Q: The target is a DUF3060 domain-containing protein from Mycobacterium, possibly a single domain of it: MHWRAVAGSLATCVIAIAATPAAPAHAKNGDTHVIGQNTTQVVDCNDATLIVNGTGNYINALGNCWAVTVMGSGNTIIADSVTHDITVYGYDQTVFFHNGAPILWDRGRELGMVNRLQQVPA

The starting antibody Fv, numbered sequentially along its heavy (H:) and light (L:) chains, is: VH: QVQLVQSGSEVKKPGASVKVSCKASGYTFTNYETSWVRQAPGQGLEWMGWILGSVGFAKYGNNLQGRVTVTTDTSTATAYMEVRSLTSDDTAVYYCARQGLSLSRGGIDVWGQGTLVTVSS VL: DVVMTQSPLSLPVTLGQPASISCRSSQSLVTSNGISLLNWFQQRPGQSPRRLIYKASERASGVPDRFSGSGSGTTFTLKISRVEAEDVGIYYCMQWLESPYTFGQGTKVEIK

Backbone model:
């Protein structure tokens, strides 16, 4: 339930002042860090870097990620769009992305580990 | 302020080992690689390997594999490099250097001050 | 291994004049999205290296705008538009596309 629900009561409360949201600071915000085990999350990348460190996490990365960096094992990231790079450390990592032409930098492969990084249809 | 401070110079005899420390400050150590680079007197730079401190993943350069071990201690934010079975050809300044995880950070960015290791009989 | 070749190896320059250093790689350094993984470092006398340029053309923070990098693929150039006394030192290119990461031999810049 979003700020839209309070538009009709704008004249009656302080929500009118707070209901005019500033542009999100997401484009100037730092990166999103996900640390966990076997979690499922939805994150908004908001043109920043998604950094995942853990085991068995499943993440829907919405919007455009500048970059996606994944450490650990068994993580799955489904990204709407990635601009610059996808970088993975470890093994059994899956990063699927729908849009973009990121550099795919598999540091696990340098160590003989297996990961899956590819563009997939939306 | 991002900083890498290395242990002091060392003089070793052939056949000995040396272990150089590299203490990081001003950043989250476990979110960066540490690379090691050496420079023999009057010579260029040679990359020796990288380590990611959070998980201990390491990759070594081709000519140094087998004699070099890199490690980290995340509780002290310190990287270590050990060279075994030293010869006079190992006389060099040894640098640690930080590298960001995303390619957009541009690779190696901050260097330690260097550690001179002299191997002489 | 990717071989990096710098030219010239010694570059005496007059203060205030431009300087140009070239670097060639034995194979393309370009990624699938067109970015070249080639960095330039400066090593002043008695100091550790300092990053000047990354990804062939991006100037690192705090580096004066008289330094610029150009090139793509296998051929790269570092330019100093007006050499100052503090620019004396050895300049290295480095590729980081493929392990092992490799450096050029270095170019010594000195005031004549």
């Amino acid at each position: 339930m979003h700020w839209r629900a309070v538009a009709g009561s704008l004249a009656t409360c302080v929500i009118a002042i707070a209901a005019t949201p500033a542009a999100p600071a997401h484009a100037k915000n730092g990166d999103t860090h996900v640390i966990g085990q076997n979690t499922t999350q939805v994150v908004d990348c908001n043109d920043a870097t998604l950094i995942v460190n853990g085991t068995g996490n499943y993440i829907n990365a919405l919007g455009n990620c500048w970059a996606v960096t994944v450490m650990g094992s068994g993580n799955t990231i489904i990204a709407d769009s990635v601009t610059h790079d996808i970088t993975v450390y470890g093994y059994d990592q899956t990063v699927f992305f729908h849009n973009g032409a990121p550099i795919l930098w598999d540091r696990g492969r340098e160590l003989g580990m297996v990961n899956r990084l590819q563009q997939v249809p939306a | 302020q991002v900083q890498l401070v290395q242990s002091g110079s060392e003089v070793k005899k052939p056949g000995a080992s040396v272990k150089v420390s590299c203490k990081a400050s001003g950043y989250t150590f476990t979110n960066y690689e540490t690379s090691w680079v050496r420079q023999a007197p009057g010579q260029g730079l040679e990359w020796m390997g990288w380590i990611l401190g959070s998980v201990g993943f390491a990759k070594y350069g081709n000519n140094l594999q087998g004699r070099v071990t890199v490690t980290t201690d995340t509780s002290t934010a310190t990287a270590y490099m050990e060279v075994r079975s030293l010869t006079s050809d190992d006389t060099a300044v040894y640098y640690c250097a930080r590298q960001g995880l995303s390619l957009s950070r541009g690779g190696i960015d901050v260097w330690g001050q260097g550690t001179l290791v002299t191997v002489s009989s | 291994d990717v071989v990096m070749t710098q030219s010239p190896l010694s570059l005496p320059v007059t203060l205030g004049q431009p300087a140009s250093i070239s670097c060639r790689s034995s194979q393309s350094l370009v990624t699938s999205n067109g970015i070249s993984l080639l960095n330039w470092f400066q090593q002043r006398p008695g100091q550790s290296p300092r990053r000047l340029i990354y990804k062939a053309s991006e100037r690192a923070s705090g580096v004066p705008d008289r330094f610029s990098g150009s090139g793509s693929g296998t051929t790269f150039t570092l330019k100093i538009s007006r050499v100052e006394a503090e620019d004396v030192g050895i300049y290295y290119c480095m590729q980081w596309l493929e392990s092992p990461y490799t450096f050029g031999q270095g170019t010594k810049v000195e005031i004549k």

A: All structures and binding effects discussed here are predicted, not measured.

Q: In CDR-H3, H:Ser102 hydrogen-bonds to the target's Asp85. Should we expect H:serine 102 to threonine to improve binding?

A: No, expect a decline. Threonine only grazes target Thr69, Asp85 and Thr87, and the bond disappears, perhaps because the added methyl misaligns the hydroxyl.

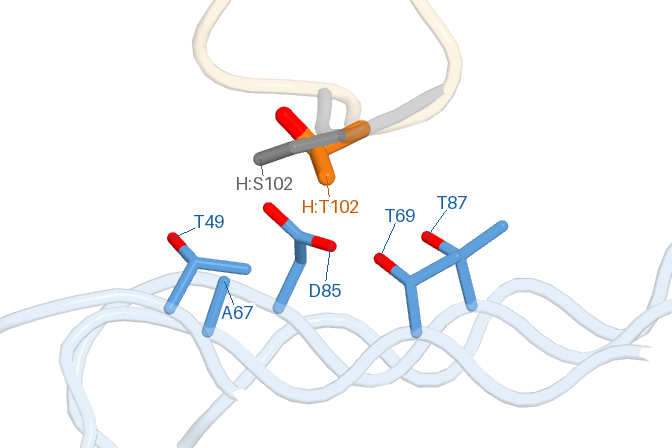
H:serine 102 to threonine near target Thr69, Asp85 and Thr87, with the old side chain gray, the new orange and target residues blue. These views use one predicted model apiece and draw its polar contacts as dashes; some don't hold up in repeat predictions, and the text doesn't count them.

Q: In CDR-H2, H:Phe57 lies against target Tyr89, Gly90, Leu111 and Met113. What's the likely effect of H:phenylalanine 57 to methionine?

A: Likely a large gain, and this becomes the working design. Methionine keeps all those partners except Gly90. Its flexible chain may fit this hydrophobic patch better than a rigid ring.

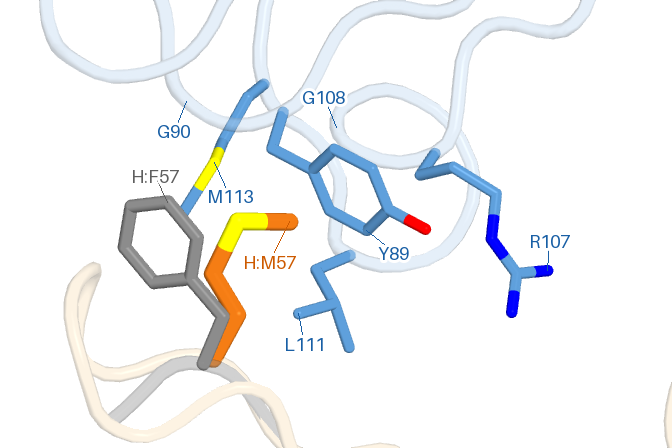
H:phenylalanine 57 to methionine, near target Tyr89, Leu111 and Met113.

Q: Given that patch, is H:methionine 57 to glutamine good or bad for binding?

A: Very bad, by prediction. Glutamine hydrogen-bonds to the target's Gly90 backbone but loses Met113. A polar amide probably suits these greasy surroundings poorly.

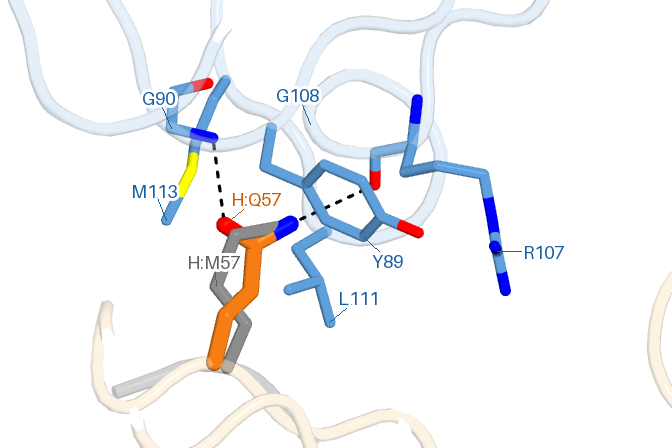
H:methionine 57 to glutamine, near target Tyr89, Gly90, Leu111 and Met113.

Q: H:Leu52 touches target Tyr89, while H:Ser104 hydrogen-bonds to Trp66 and Asp85 and touches His84. Which way does binding move with H:leucine 52 to arginine plus H:serine 104 to glycine?

A: Downward, in the model. Arginine hydrogen-bonds to Tyr89, but glycine holds no steady contact, and H:Leu101 and H:Leu103 lose interactions. CDR-H3 may loosen, though either mutation could be responsible.

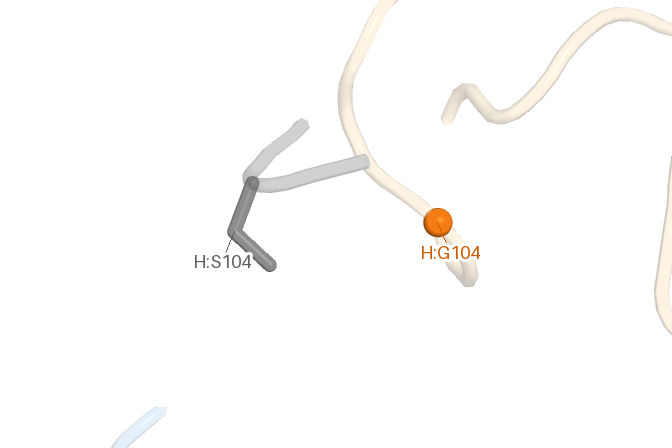
H:serine 104 to glycine, with the old binder overlaid on the new pose and no target residue close enough to draw.

Q: H:Leu101 rests on target Thr69, Met71 and Tyr89. In CDR-L1, L:Asn33 touches Ile103 and hydrogen-bonds to the Ala101 backbone. What follows from H:leucine 101 to threonine with L:asparagine 33 to isoleucine?

A: Improvement, as predicted, so both enter the working design. Threonine keeps Met71 and Tyr89, while isoleucine meets His84, Pro102 and Ile103. H:Leu52 and H:Val55 also gain contacts, suggesting a snugger fit that neither mutation can claim alone.

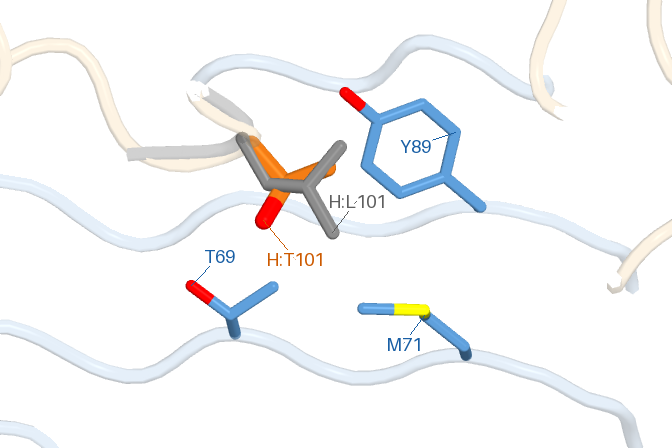
H:leucine 101 to threonine, near target Thr69, Met71 and Tyr89.

Q: H:Leu103 touches target Asp85, Ile103 and Trp105, and its backbone bonds to Asp85. Would H:leucine 103 to tyrosine, with H:threonine 101 to serine beside Met71 and Tyr89, bind less well than the working design?

A: Yes, less well, by prediction. Tyrosine preserves leucine's contacts, but serine loses Met71. The missing methyl may matter, although this candidate doesn't isolate it.

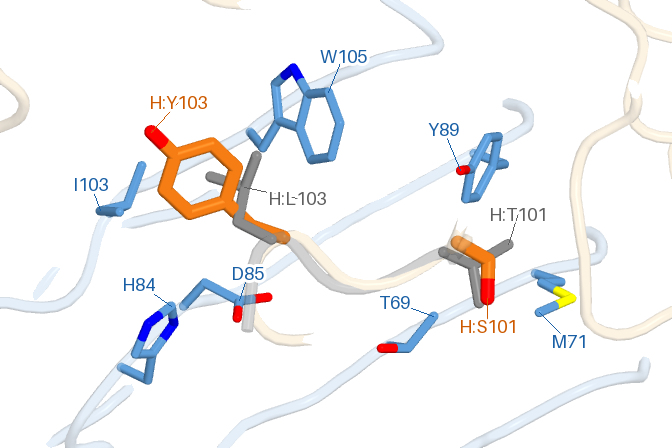
H:threonine 101 to serine and H:leucine 103 to tyrosine, near target Met71, Asp85, Tyr89, Ile103 and Trp105.

Q: In CDR-H1, H:Glu33 hydrogen-bonds to target Tyr89 and forms a salt bridge with Arg107. Should we expect improvement from H:glutamate 33 to lysine, again with H:leucine 103 to tyrosine?

A: No, expect a steep decline. The model finds no reliable pose, so new contacts are unknown. Repulsion between lysine and Arg107 is a plausible cause.

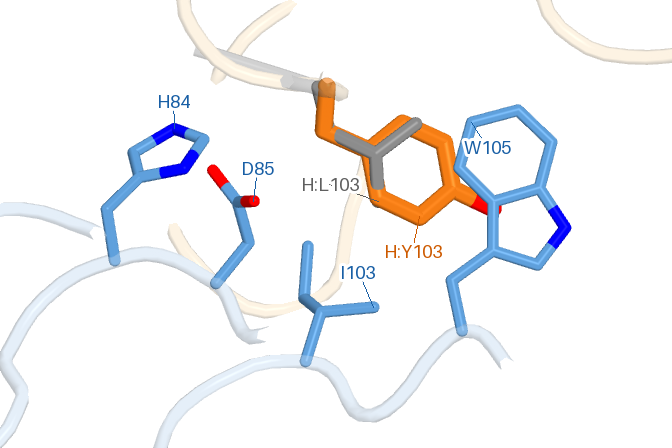
H:leucine 103 to tyrosine, near target His84, Asp85, Ile103 and Trp105.

Q: L:Ile33 touches target His84, Pro102 and Ile103, and L:Ile35 touches Ile103. What's the likely effect of L:isoleucine 33 back to asparagine with L:isoleucine 35 to leucine?

A: Likely a gain, and both are carried forward. Each now touches only Ile103, so the contacts don't explain the benefit.

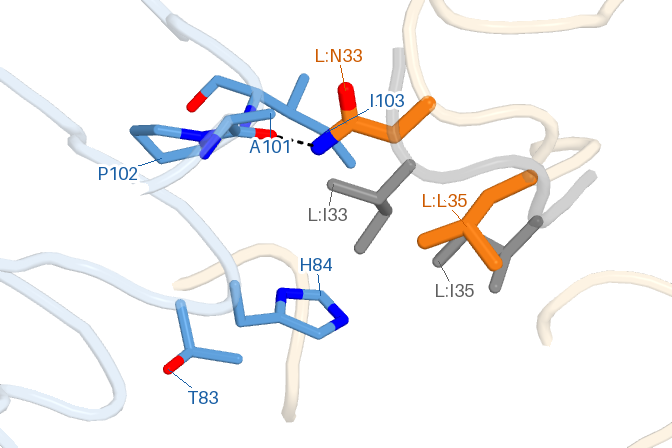
L:isoleucine 33 to asparagine and L:isoleucine 35 to leucine, near target His84, Pro102 and Ile103.

Q: H:Ser54 brushes target Asn53 and Met71, and L:Ser32 has no stable partner. Good or bad: H:serine 54 to threonine with L:serine 32 to arginine?

A: Bad, the model suggests. Threonine settles against Met71 and arginine finds no lasting contact, leaving the cause unclear.

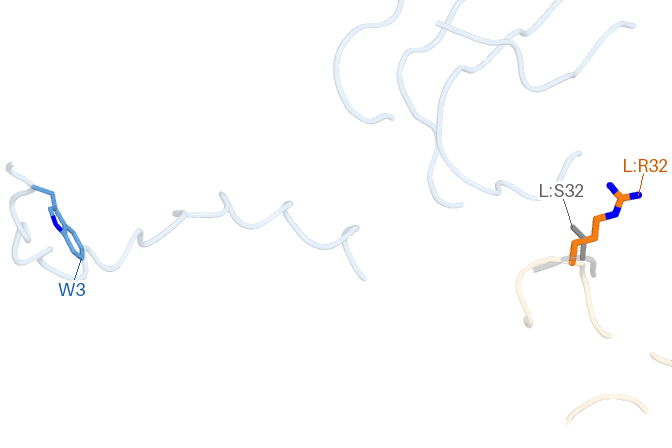
L:serine 32 to arginine, near target Trp3.

Q: H:Ala58 only skims target Leu111. Which way does binding go with H:alanine 58 to glycine plus the same L:serine 32 to arginine?

A: Sharply downward, by prediction. Arginine now reaches target Ala101, Pro102 and Ile103, and glycine still skims Leu111, but H:Lys59 loses its bond to the Glu110 backbone. Glycine may make CDR-H2 too flexible, though it isn't tested alone.

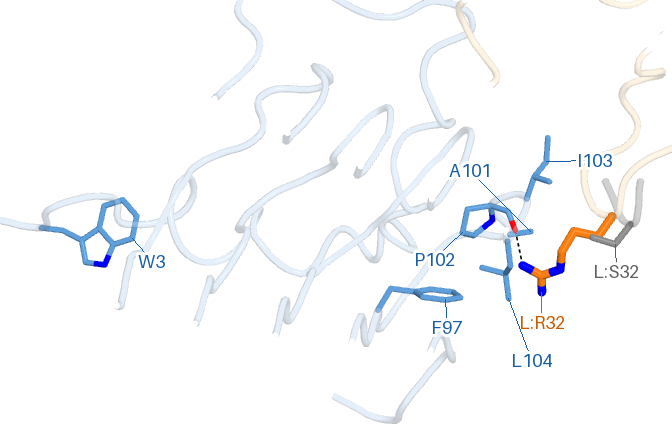
L:serine 32 to arginine, near target Ala101, Pro102 and Ile103.

Q: H:Met57 covers target Tyr89, Leu111 and Met113, and H:Ser104 engages Trp66, His84 and Asp85. What word describes H:methionine 57 to alanine with H:serine 104 to histidine?

A: Decline, and a large one is predicted. Alanine scarcely reaches Leu111. Histidine retains His84 and Asp85 but loses Trp66, while H:Ser102 and H:Leu103 lose their Asp85 bonds. Both sites probably suffer.

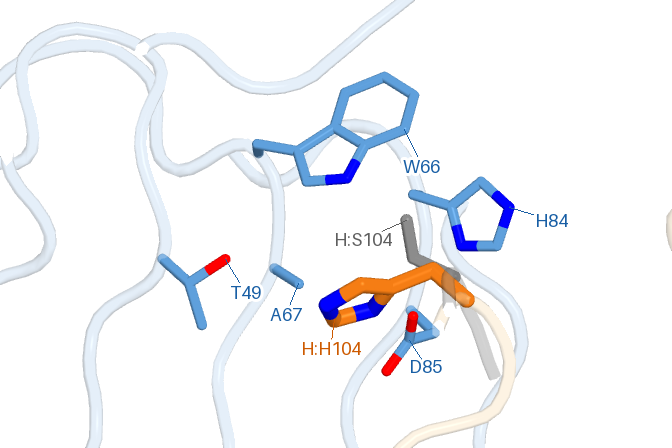
H:serine 104 to histidine, near target Trp66, His84 and Asp85.

Q: L:Thr31 leans on target Ile103. Would L:threonine 31 to aspartate bind less well than the working design?

A: Yes, that is the prediction. The contact persists, but a charge beside a hydrophobic side chain probably costs favorable contact with water.

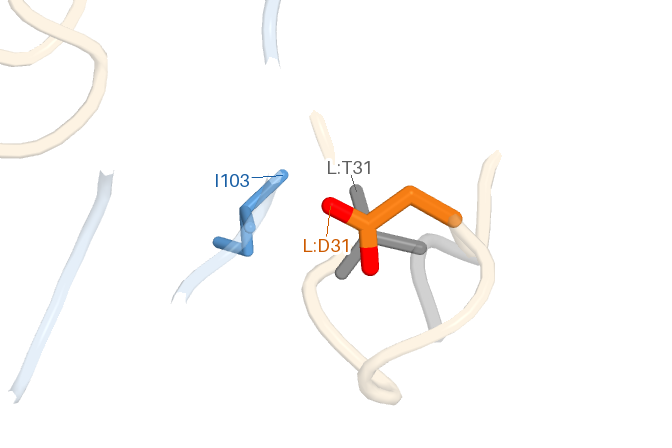
L:threonine 31 to aspartate, beside target Ile103.

Q: L:Asn33 also touches target Ile103. Should L:asparagine 33 to valine improve the binder?

A: No, expect a decline, even though valine adds target Ala101. Isoleucine's replacement here also accompanied a gain, so this loop position may prefer asparagine to branched hydrophobic residues.

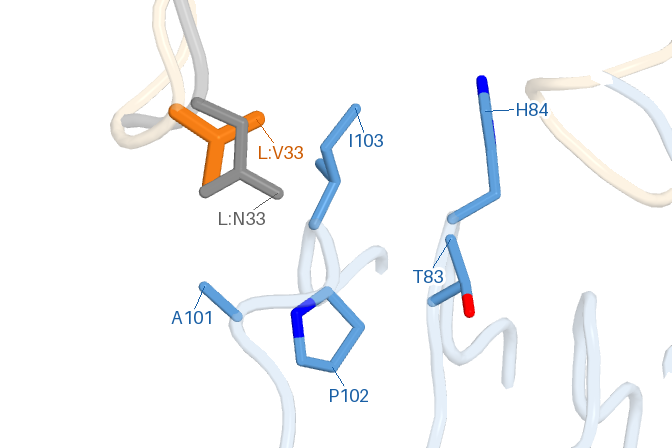
L:asparagine 33 to valine, near target Ala101 and Ile103.

Q: H:Glu33 holds target Tyr89 and Arg107, while L:Ser32 remains unengaged. What's the likely effect of H:glutamate 33 to leucine with L:serine 32 to isoleucine?

A: Likely a heavy loss. Leucine touches Tyr89 but forms neither the hydrogen bond nor the salt bridge, and isoleucine finds no steady partner. As with lysine, losing the acid is the probable cause, though both candidates carry a second mutation.

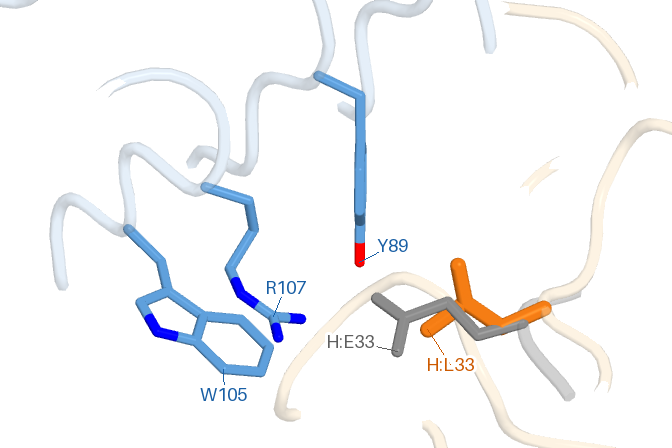
H:glutamate 33 to leucine, near target Tyr89, Trp105 and Arg107.

Q: In CDR-L3, L:Tyr101 hydrogen-bonds to target Arg107. Is L:tyrosine 101 to proline good or bad?

A: Bad, in the model. Proline makes no lasting contact, so Arg107 loses a partner, which likely explains the drop.

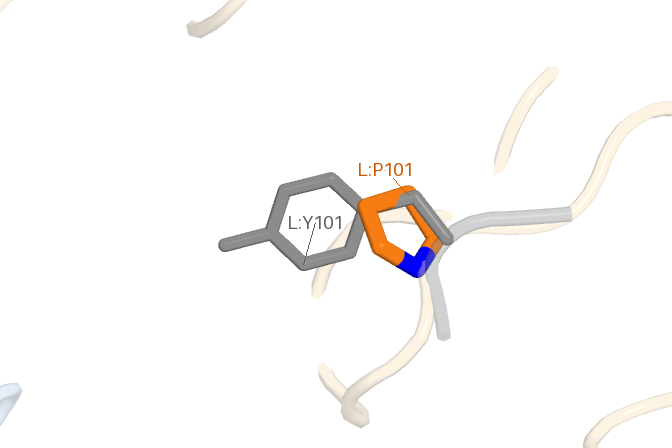
L:tyrosine 101 to proline, with the old binder overlaid on the new pose and no target residue close enough to draw.

Q: In CDR-H2, H:Trp50 lies against target Tyr89 and Arg107. Which way does H:tryptophan 50 to serine move binding?

A: Far downward, by prediction. Serine has no steady contact, and H:Lys59 slips off Glu110 and Leu111. New hydrogen bonds elsewhere apparently cannot replace the broad ring.

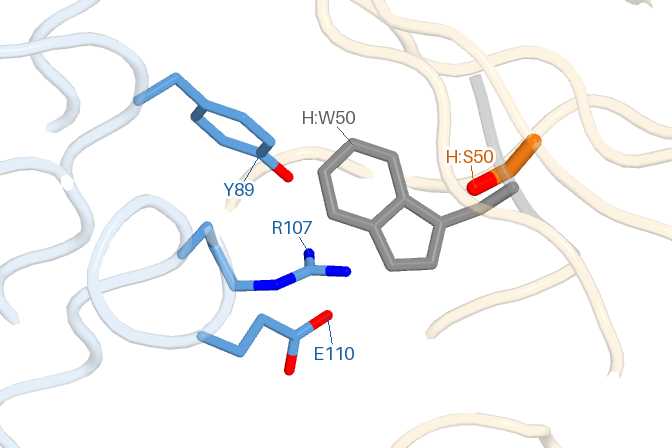
H:tryptophan 50 to serine, near target Tyr89, Arg107 and Glu110.

Q: Which design is best overall?

A: The one carrying H:phenylalanine 57 to methionine, H:leucine 101 to threonine and L:isoleucine 35 to leucine. It has a confidently modelled interface and is predicted to bind far better than the start.

Its sequence is: VH: QVQLVQSGSEVKKPGASVKVSCKASGYTFTNYETSWVRQAPGQGLEWMGWILGSVGMAKYGNNLQGRVTVTTDTSTATAYMEVRSLTSDDTAVYYCARQGTSLSRGGIDVWGQGTLVTVSS VL: DVVMTQSPLSLPVTLGQPASISCRSSQSLVTSNGLSLLNWFQQRPGQSPRRLIYKASERASGVPDRFSGSGSGTTFTLKISRVEAEDVGIYYCMQWLESPYTFGQGTKVEIK

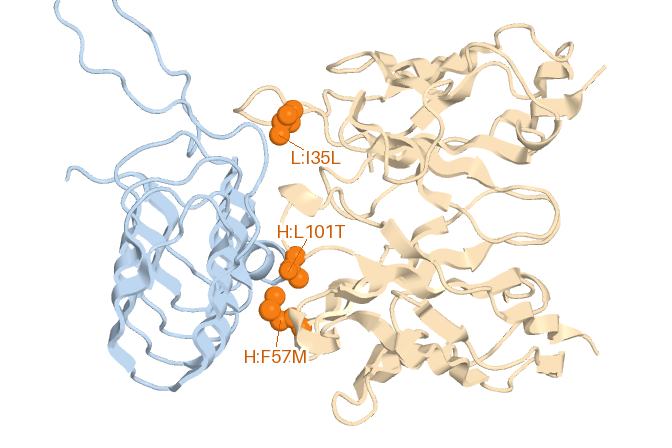
The final complex, with the target pale blue, the binder pale orange and side chains that differ from the start as orange spheres.

Q: What does this target want from a binder?

A: The predictions favor surrounding target Tyr89 and Arg107 with an acid at H:Glu33, a broad aromatic at H:Trp50 and a hydrogen-bonding partner at L:Tyr101. The target's Leu111 and Met113 patch suits a long, flexible, nonpolar H:Met57, and its Met71 suits a compact H:Thr101.

Around target Asp85 and Trp66, they favor small hydroxyls at H:Ser102 and H:Ser104. Target Ile103 is best met by uncharged neighbors: H:Leu103, L:Thr31, L:Asn33 and L:Leu35.

They disfavor removing the acid or the large ring, putting polar or charged groups against hydrophobic patches and, more tentatively, introducing glycine into the heavy-chain loops. Extra contacts alone do not ensure better predicted binding.